# Substitutions in a minibinder against a DUF4145 domain-containing protein

A methionine sits amid the helical surface where a 90-residue minibinder meets its target, a DUF4145 domain-containing protein from Gammaproteobacteria. All structures and binding outcomes here are computed predictions, with no affinity measurements behind them.

Target sequence: MRVRNYISLKDREPRQAPDHLPQAIDAAFREGAACLGVGCVNAASTMFRLCVDMAVSDILKDVSGEQPDPRTKRSLGLLIPWLFEKGYLPEELHDLSTCIKDDGNDGAHRGNLSEQDADDLFDFTVVLLEGLYTRKERIRLARIRRNERGKGG

Starting binder: SMIDEAKLLIRVLKILIERGPGSEDAKNAIRDIFNIVKRLHKEYPSENLEKVISILEKILNEDFSDEEIASMLNEAISLLESFVKELESQ

Structure prediction before any mutation:
Amino acid sequence: MRVRNYISLKDREPRQAPDHLPQAIDAAFREGAACLGVGCVNAASTMFRLCVDMAVSDILKDVSGEQPDPRTKRSLGLLIPWLFEKGYLPEELHDLSTCIKDDGNDGAHRGNLSEQDADDLFDFTVVLLEGLYTRKERIRLARIRRNERGKGG
Amino acid sequence: SMIDEAKLLIRVLKILIERGPGSEDAKNAIRDIFNIVKRLHKEYPSENLEKVISILEKILNEDFSDEEIASMLNEAISLLESFVKELESQ
């Protein structure tokens, strides 16, 4: 088989959920991975969008000062750009976030995600969840282990 | 397997009911599920799947409240559970 530029979401092997996710996010991610295993790319993408929705809701709990209006809060397509604009999401994720379409715009939400958009959504979801939950907890645990060695030494 | 796929669809539908079955995200998932159920029916014709197809088609083509969609999806889940039992009896 000739190597292409990128392995698409349809060709990827089943993937384990990032570590240390909240239970609801972990469940949605695992069902999304199961959907990939049976070729249900659109259902998988919907599960990953649910993961993103729950994760950004956690971010909103820490927002102080200016709040997004209710319409923005209810639409990932509006909320994600708002979070980037206000500095709540790392700029490194910005290019991947264009895969997240607003479901509140009558003309903009036509049919299913493109294959590239689905790949970008998966990558965005994994990196977002790893940054919010996995990396933070691993750093905390590593600091605990370091402190325990210092005490024993 | 068809049984594994049907069970997955049941679990996904339950999540959609819990998280807001009338959203555009939910409708996109329902559209994908609808297409999969049609494929399963083509492979294994089933009165249970015919009814699921009819329910999902209505949700995709007509306007219903979230409560109405949740009720319709719960009916679809019951029919998919019957389809699983139908397959297990083979």

That methionine is target Met47. The binder's first helix lies against it and against target Glu31, Ala34, Cys35 and Val38. Its second helix runs from target Cys40 past Thr46 and Arg49 to Asp103. Each trial makes one substitution in the current lead, the best design so far, and is judged against it.

## Trial 1: L8F

Binder Leu8, in the first helix, packs against target Ala34, Cys35 and Val38. L8F is predicted to weaken the interaction greatly. No reliable binding pose emerges, perhaps because a rigid aromatic ring cannot fit where leucine does.

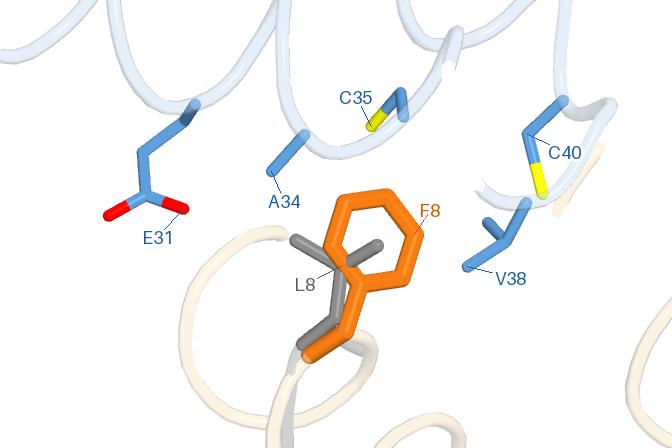
L8F overlaid on the earlier pose near target Ala34, Cys35 and Val38, with the old side chain gray, the new one orange and target residues blue. Each close-up shows one of several predicted models, with close polar atoms joined by dashes; only those that persist from model to model count as bonds in the text.

## Trial 2: D25N

Binder Asp25, in the second helix, forms a salt bridge with target Arg49 and a backbone hydrogen bond to target Thr46, while lying near the like-charged target Asp103. With D25N, predicted binding falls steeply, and the model cannot place the binder with confidence. Asparagine has a similar shape but no charge, which suggests that the salt bridge outweighs any nearby repulsion.

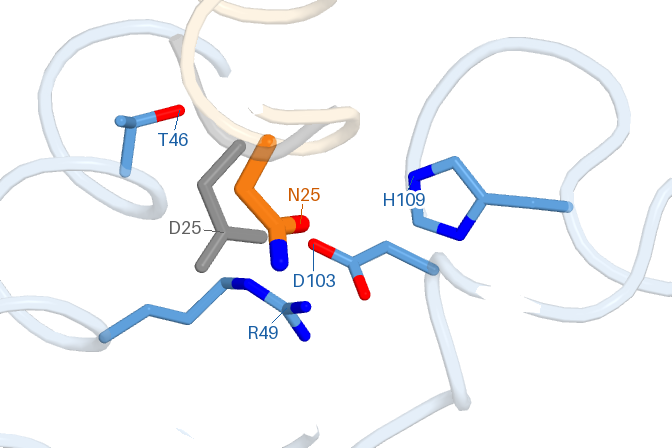
D25N overlaid on the earlier pose near target Thr46, Arg49 and Asp103.

## Trial 3: E24K

Binder Glu24, also in the second helix, rests against target Asp103. The E24K variant is classed as affinity-enhancing in the prediction and becomes the current lead. Lysine only grazes target Asp103 and Gly104, so the benefit probably comes from replacing a negative charge with a positive one beside an acidic loop.

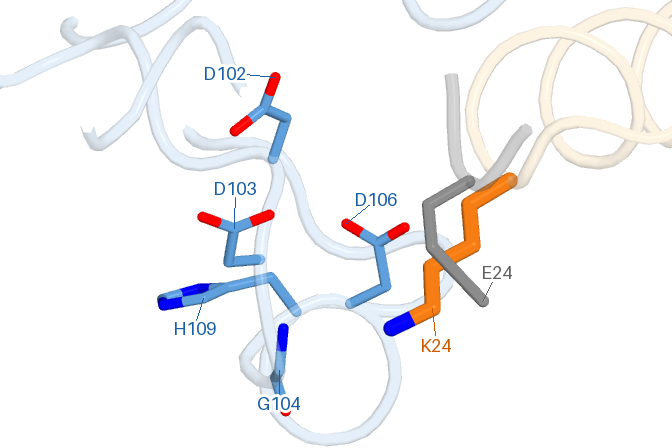
E24K beside target Asp102, Asp103, Gly104 and Asp106.

## Trial 4: I15M

Binder Ile15, in the first helix, packs on target Glu31 and Met47. I15M appears highly detrimental to predicted binding and yields no dependable pose. Methionine is also hydrophobic, but its flexible, unbranched chain may lack the shape this spot requires.

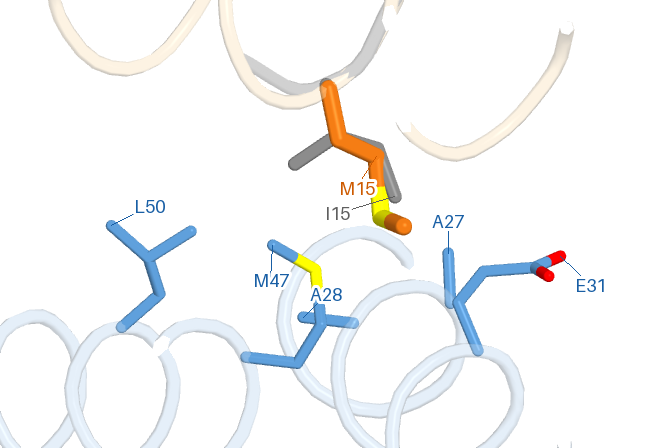
I15M overlaid on the earlier pose near target Glu31, Met47 and Leu50.

## Trial 5: E5R

Binder Glu5, early in the first helix, touches target Val38. Modeling suggests that the binder loses affinity upon E5R. Arginine makes no lasting contact with the target. The missing valine contact may contribute, as may the charge reversal near the helix's amino end, where acidic residues are generally stabilizing.

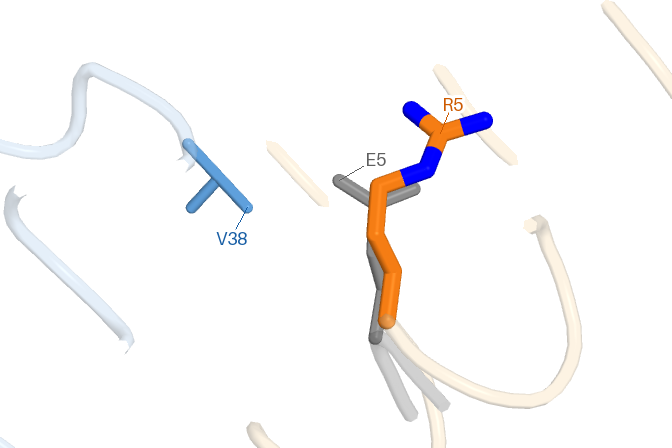
E5R near target Val38.

## Trial 6: A29L

Binder Ala29, in the second helix, sits against target Ala43 and Thr46. A29L is expected to weaken the interaction severely. The complex has no convincing pose, probably because the helices approach too closely here to admit much more than a methyl group.

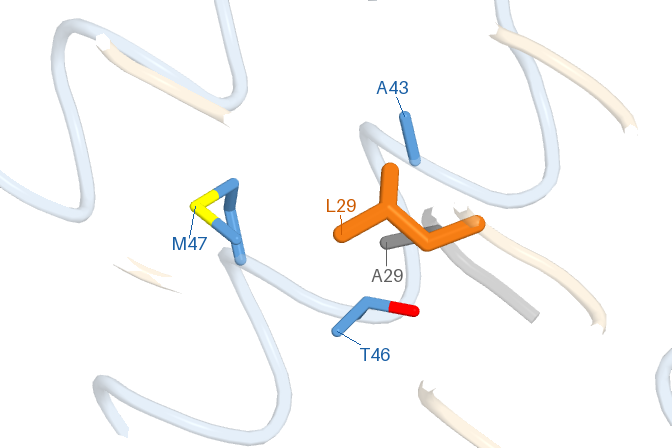
A29L near target Ala43, Thr46 and Met47.

## Trial 7: R19N

Binder Arg19, in the loop between the first two helices, lies on target Leu50 and Met54. With R19N, computed binding goes up, and this design, which retains Lys24, becomes the current lead. Asparagine touches only target Leu50, and binder Glu5 loses its contact with target Val38. These contacts do not explain the gain, though asparagine may suit the loop's turn.

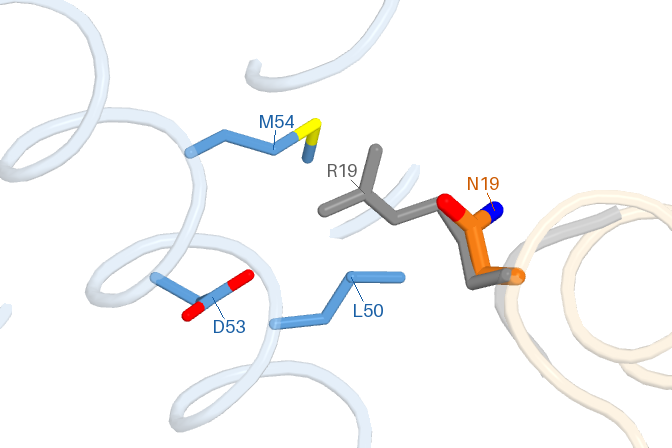
R19N near target Leu50, Asp53 and Met54.

## Trial 8: R31E

Binder Arg31, in the second helix, has no persistent contact with the target. The R31E variant is predicted to roughly preserve affinity and is not carried forward. Glutamate likewise stays clear of the target, which probably explains why reversing the charge matters so little.

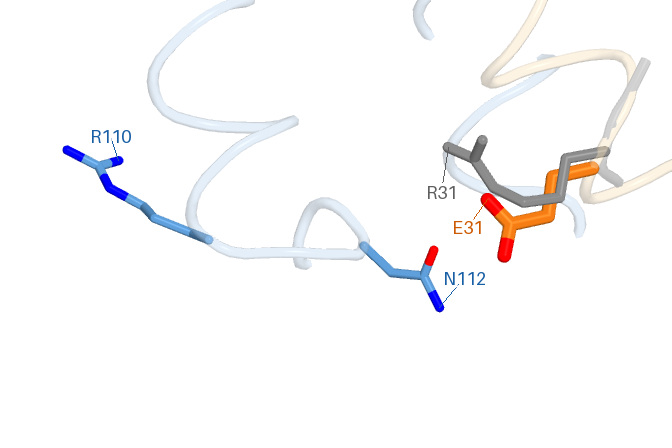
R31E with target Arg110 and Asn112.

## Trial 9: L8I

Binder Leu8 fills the patch formed by target Ala34, Cys35 and Val38. In the model, L8I appears very harmful to binding. The binder shifts, and isoleucine reaches only target Cys35. Since both a larger residue and an isomer fare badly, the patch seems to select for leucine's particular shape.

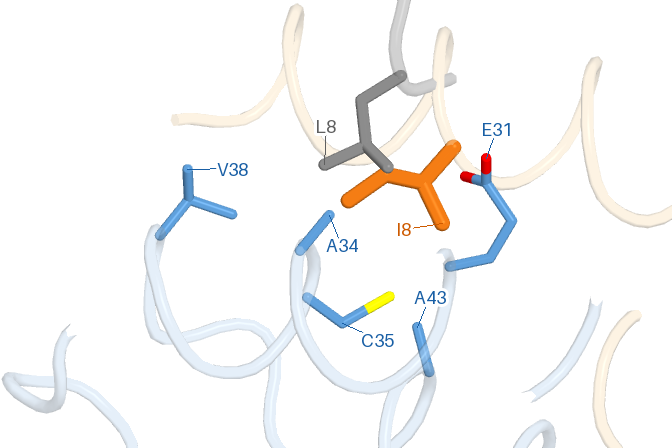
L8I near target Ala34, Cys35 and Val38.

## Trial 10: D32W

Binder Asp32, in the second helix, nestles against target Cys40, Asn42 and Ala43, hydrogen bonding to Asn42 and to the backbone of both Asn42 and Ala43. Modeling suggests a major loss of affinity upon D32W, with no trustworthy pose. A carboxylate is well suited to accepting hydrogen bonds from backbone amides at the start of a helix. Tryptophan cannot do this and is probably too bulky as well.

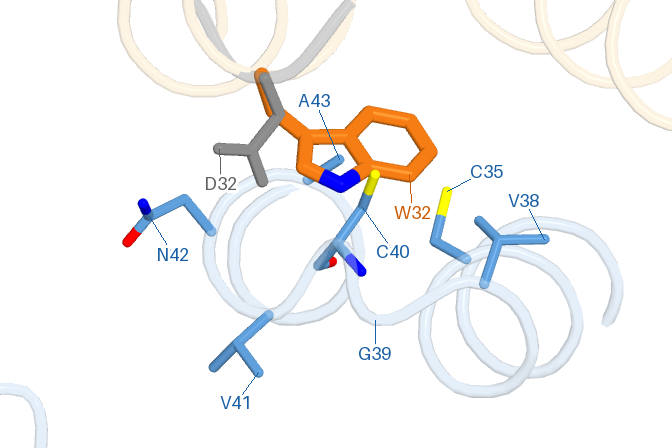
D32W overlaid on the earlier pose near target Cys40, Asn42 and Ala43.

## Trial 11: L16Y

In the current lead, binder Leu16 of the first helix packs on target Met47. L16Y is predicted to weaken the interaction sharply. The binder moves, and tyrosine merely brushes target Leu50, suggesting that the ring cannot take leucine's place against the methionine.

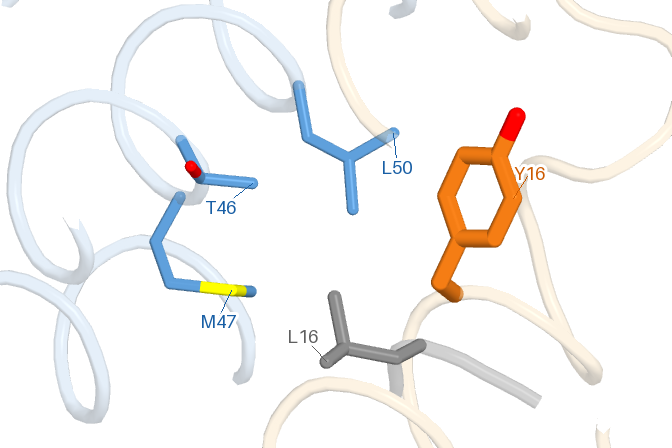
L16Y near target Thr46, Met47 and Leu50.

## Trial 12: R11W

Binder Arg11, in the first helix, lies along target Glu31 and forms a salt bridge with it. With R11W, expected binding drops drastically, and the binder's placement becomes uncertain. Tryptophan offers bulk without positive charge, so it probably leaves the glutamate without a suitable partner.

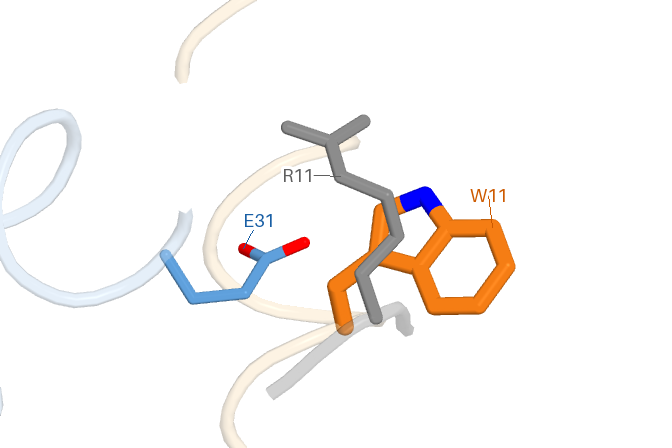
R11W near target Glu31.

## Trial 13: K24Y

Binder Lys24 rests on target Asp103 in the current lead. The K24Y variant is computed to be affinity-lowering. Tyrosine keeps that contact, but binder Asp25 now lies close to the like-charged target Asp103. Lysine outperforms both glutamate and tyrosine, consistent with positive charge easing the meeting of acidic surfaces.

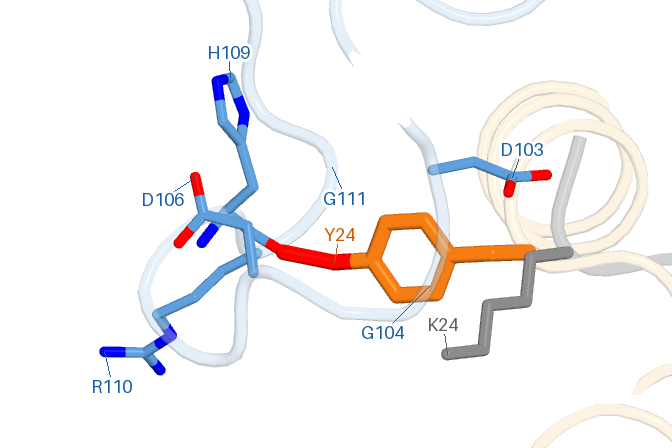
K24Y near target Asp103, Gly104 and His109.

## Trial 14: L16I

Binder Leu16 contacts target Met47. L16I appears strongly unfavorable for predicted binding. Isoleucine holds no stable target contact, and as the pose changes, binder Leu8 leaves target Val38 and binder Ala29 leaves target Thr46. As with tyrosine, a mismatch in shape seems to unsettle the wider interface.

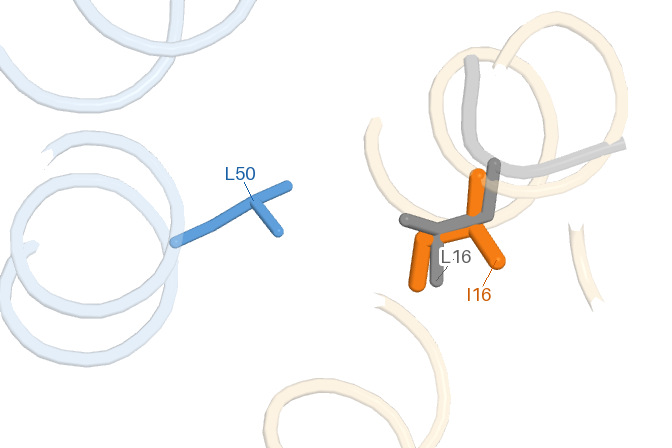
L16I near target Leu50, with the earlier binder overlaid on the new pose.

## Trial 15: N19A

Binder Asn19 touches target Leu50 from the loop. Modeling suggests that the binder loses much of its affinity upon N19A. Alanine still touches target Leu50 and binder Ile15 gains target Ala28, but binder Leu8 loses target Val38 and binder Asp32 loses target Cys40. Shortness alone therefore seems not to explain asparagine's advantage over arginine; it may help the loop align both helices.

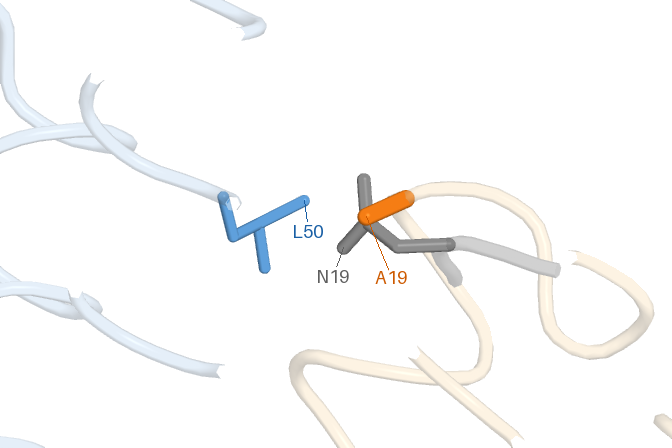
N19A near target Leu50.

## Trial 16: I15K

Binder Ile15 lies against target Glu31 and Met47. I15K is predicted to weaken the interaction substantially. Yet lysine keeps both contacts, reaches target Ala28 and Leu50, and forms a salt bridge with target Glu31. Binder Asn28 also gains a hydrogen bond to the backbone of target Gly111, while binder Leu16 loses target Met47. Placing a charge among hydrophobic groups and disturbing their packing may cost more than the new contacts repay.

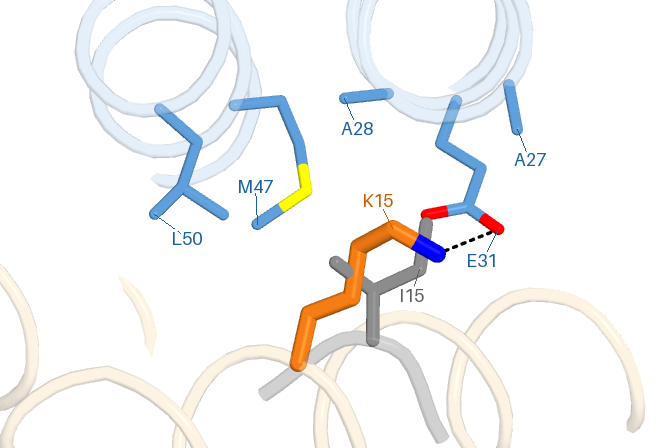
I15K near target Ala28, Glu31, Met47 and Leu50.

## Trial 17: I15V

Binder Ile15 spans target Glu31 and Met47. With I15V, computed binding goes far down. Valine only skims these residues and target Leu50, and the binder shifts. Binder Asp32 loses its hydrogen bonds to target Asn42, and binder Asp25 approaches the like-charged target Asp53. Taken with methionine and lysine, this suggests that the position needs isoleucine's branching and length together.

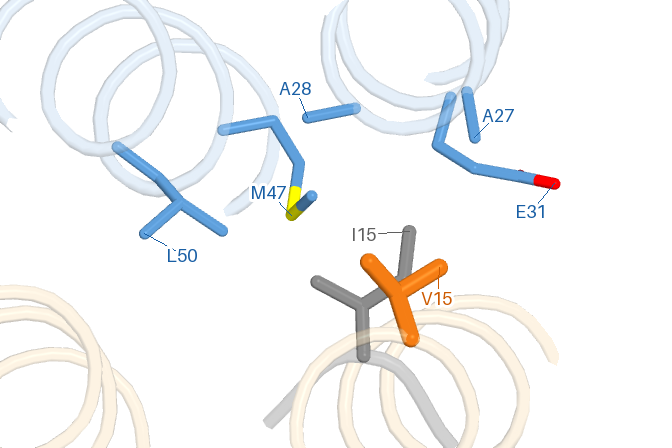
I15V near target Glu31, Met47 and Leu50.

## Trial 18: R11H

Binder Arg11 pairs its charge with target Glu31. The R11H variant is classed as affinity-lowering in the prediction. Histidine still packs on the glutamate and hydrogen bonds to it, and binder Asn28 gains contact with target Asn42, but the salt bridge is gone. The hydrogen bond may explain why this mostly uncharged residue costs less than tryptophan.

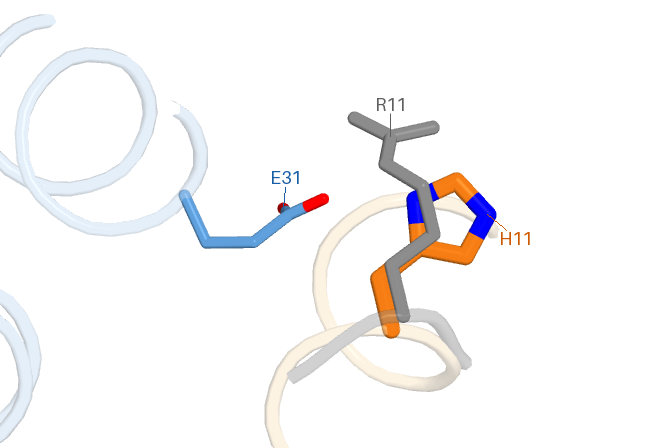
R11H near target Glu31.

## What this target wants from a binder

The best design overall carries E24K and R19N. It is predicted to bind far better than the starting binder, and its interface is modeled with confidence.

Final binder: SMIDEAKLLIRVLKILIENGPGSKDAKNAIRDIFNIVKRLHKEYPSENLEKVISILEKILNEDFSDEEIASMLNEAISLLESFVKELESQ

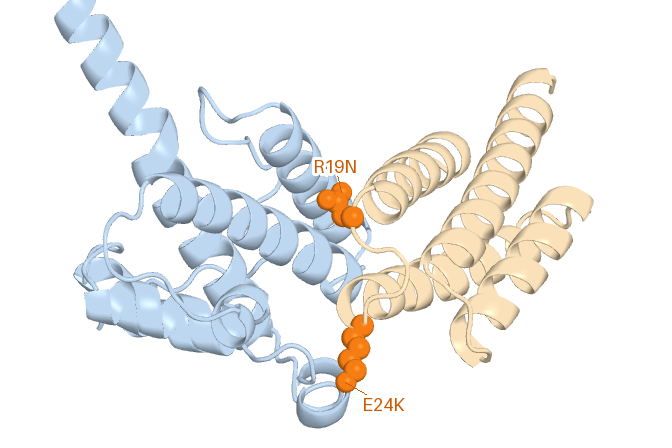
The final complex, with the target pale blue, the binder pale orange and the side chains that differ from the start as orange spheres.

The predictions favor closely fitted aliphatic residues on the binder's first helix: Leu8 against target Ala34, Cys35 and Val38, and Ile15 and Leu16 against target Met47. On the second helix, they favor the small Ala29 opposite target Ala43 and Thr46. Binder Val12 and Ile36 also pack on target Met47 and Cys40, respectively, but remain untested.

Around this core, the predictions favor complementary polar groups: binder Arg11 for target Glu31, binder Asp25 for target Arg49, binder Asp32 for the backbone of target Asn42 and Ala43, and binder Lys24 beside target Asp103. Asparagine is the best residue tried at binder position 19, and glutamate is preferred to arginine at position 5, while position 31 tolerates either charge.

The models argue against adding bulk at tight contacts, removing salt bridges, placing a charge at binder position 15 or leaving an acid facing the target's acidic loop. Even conservative hydrophobic substitutions in the core carry large predicted penalties, and extra contacts alone do not make a better design.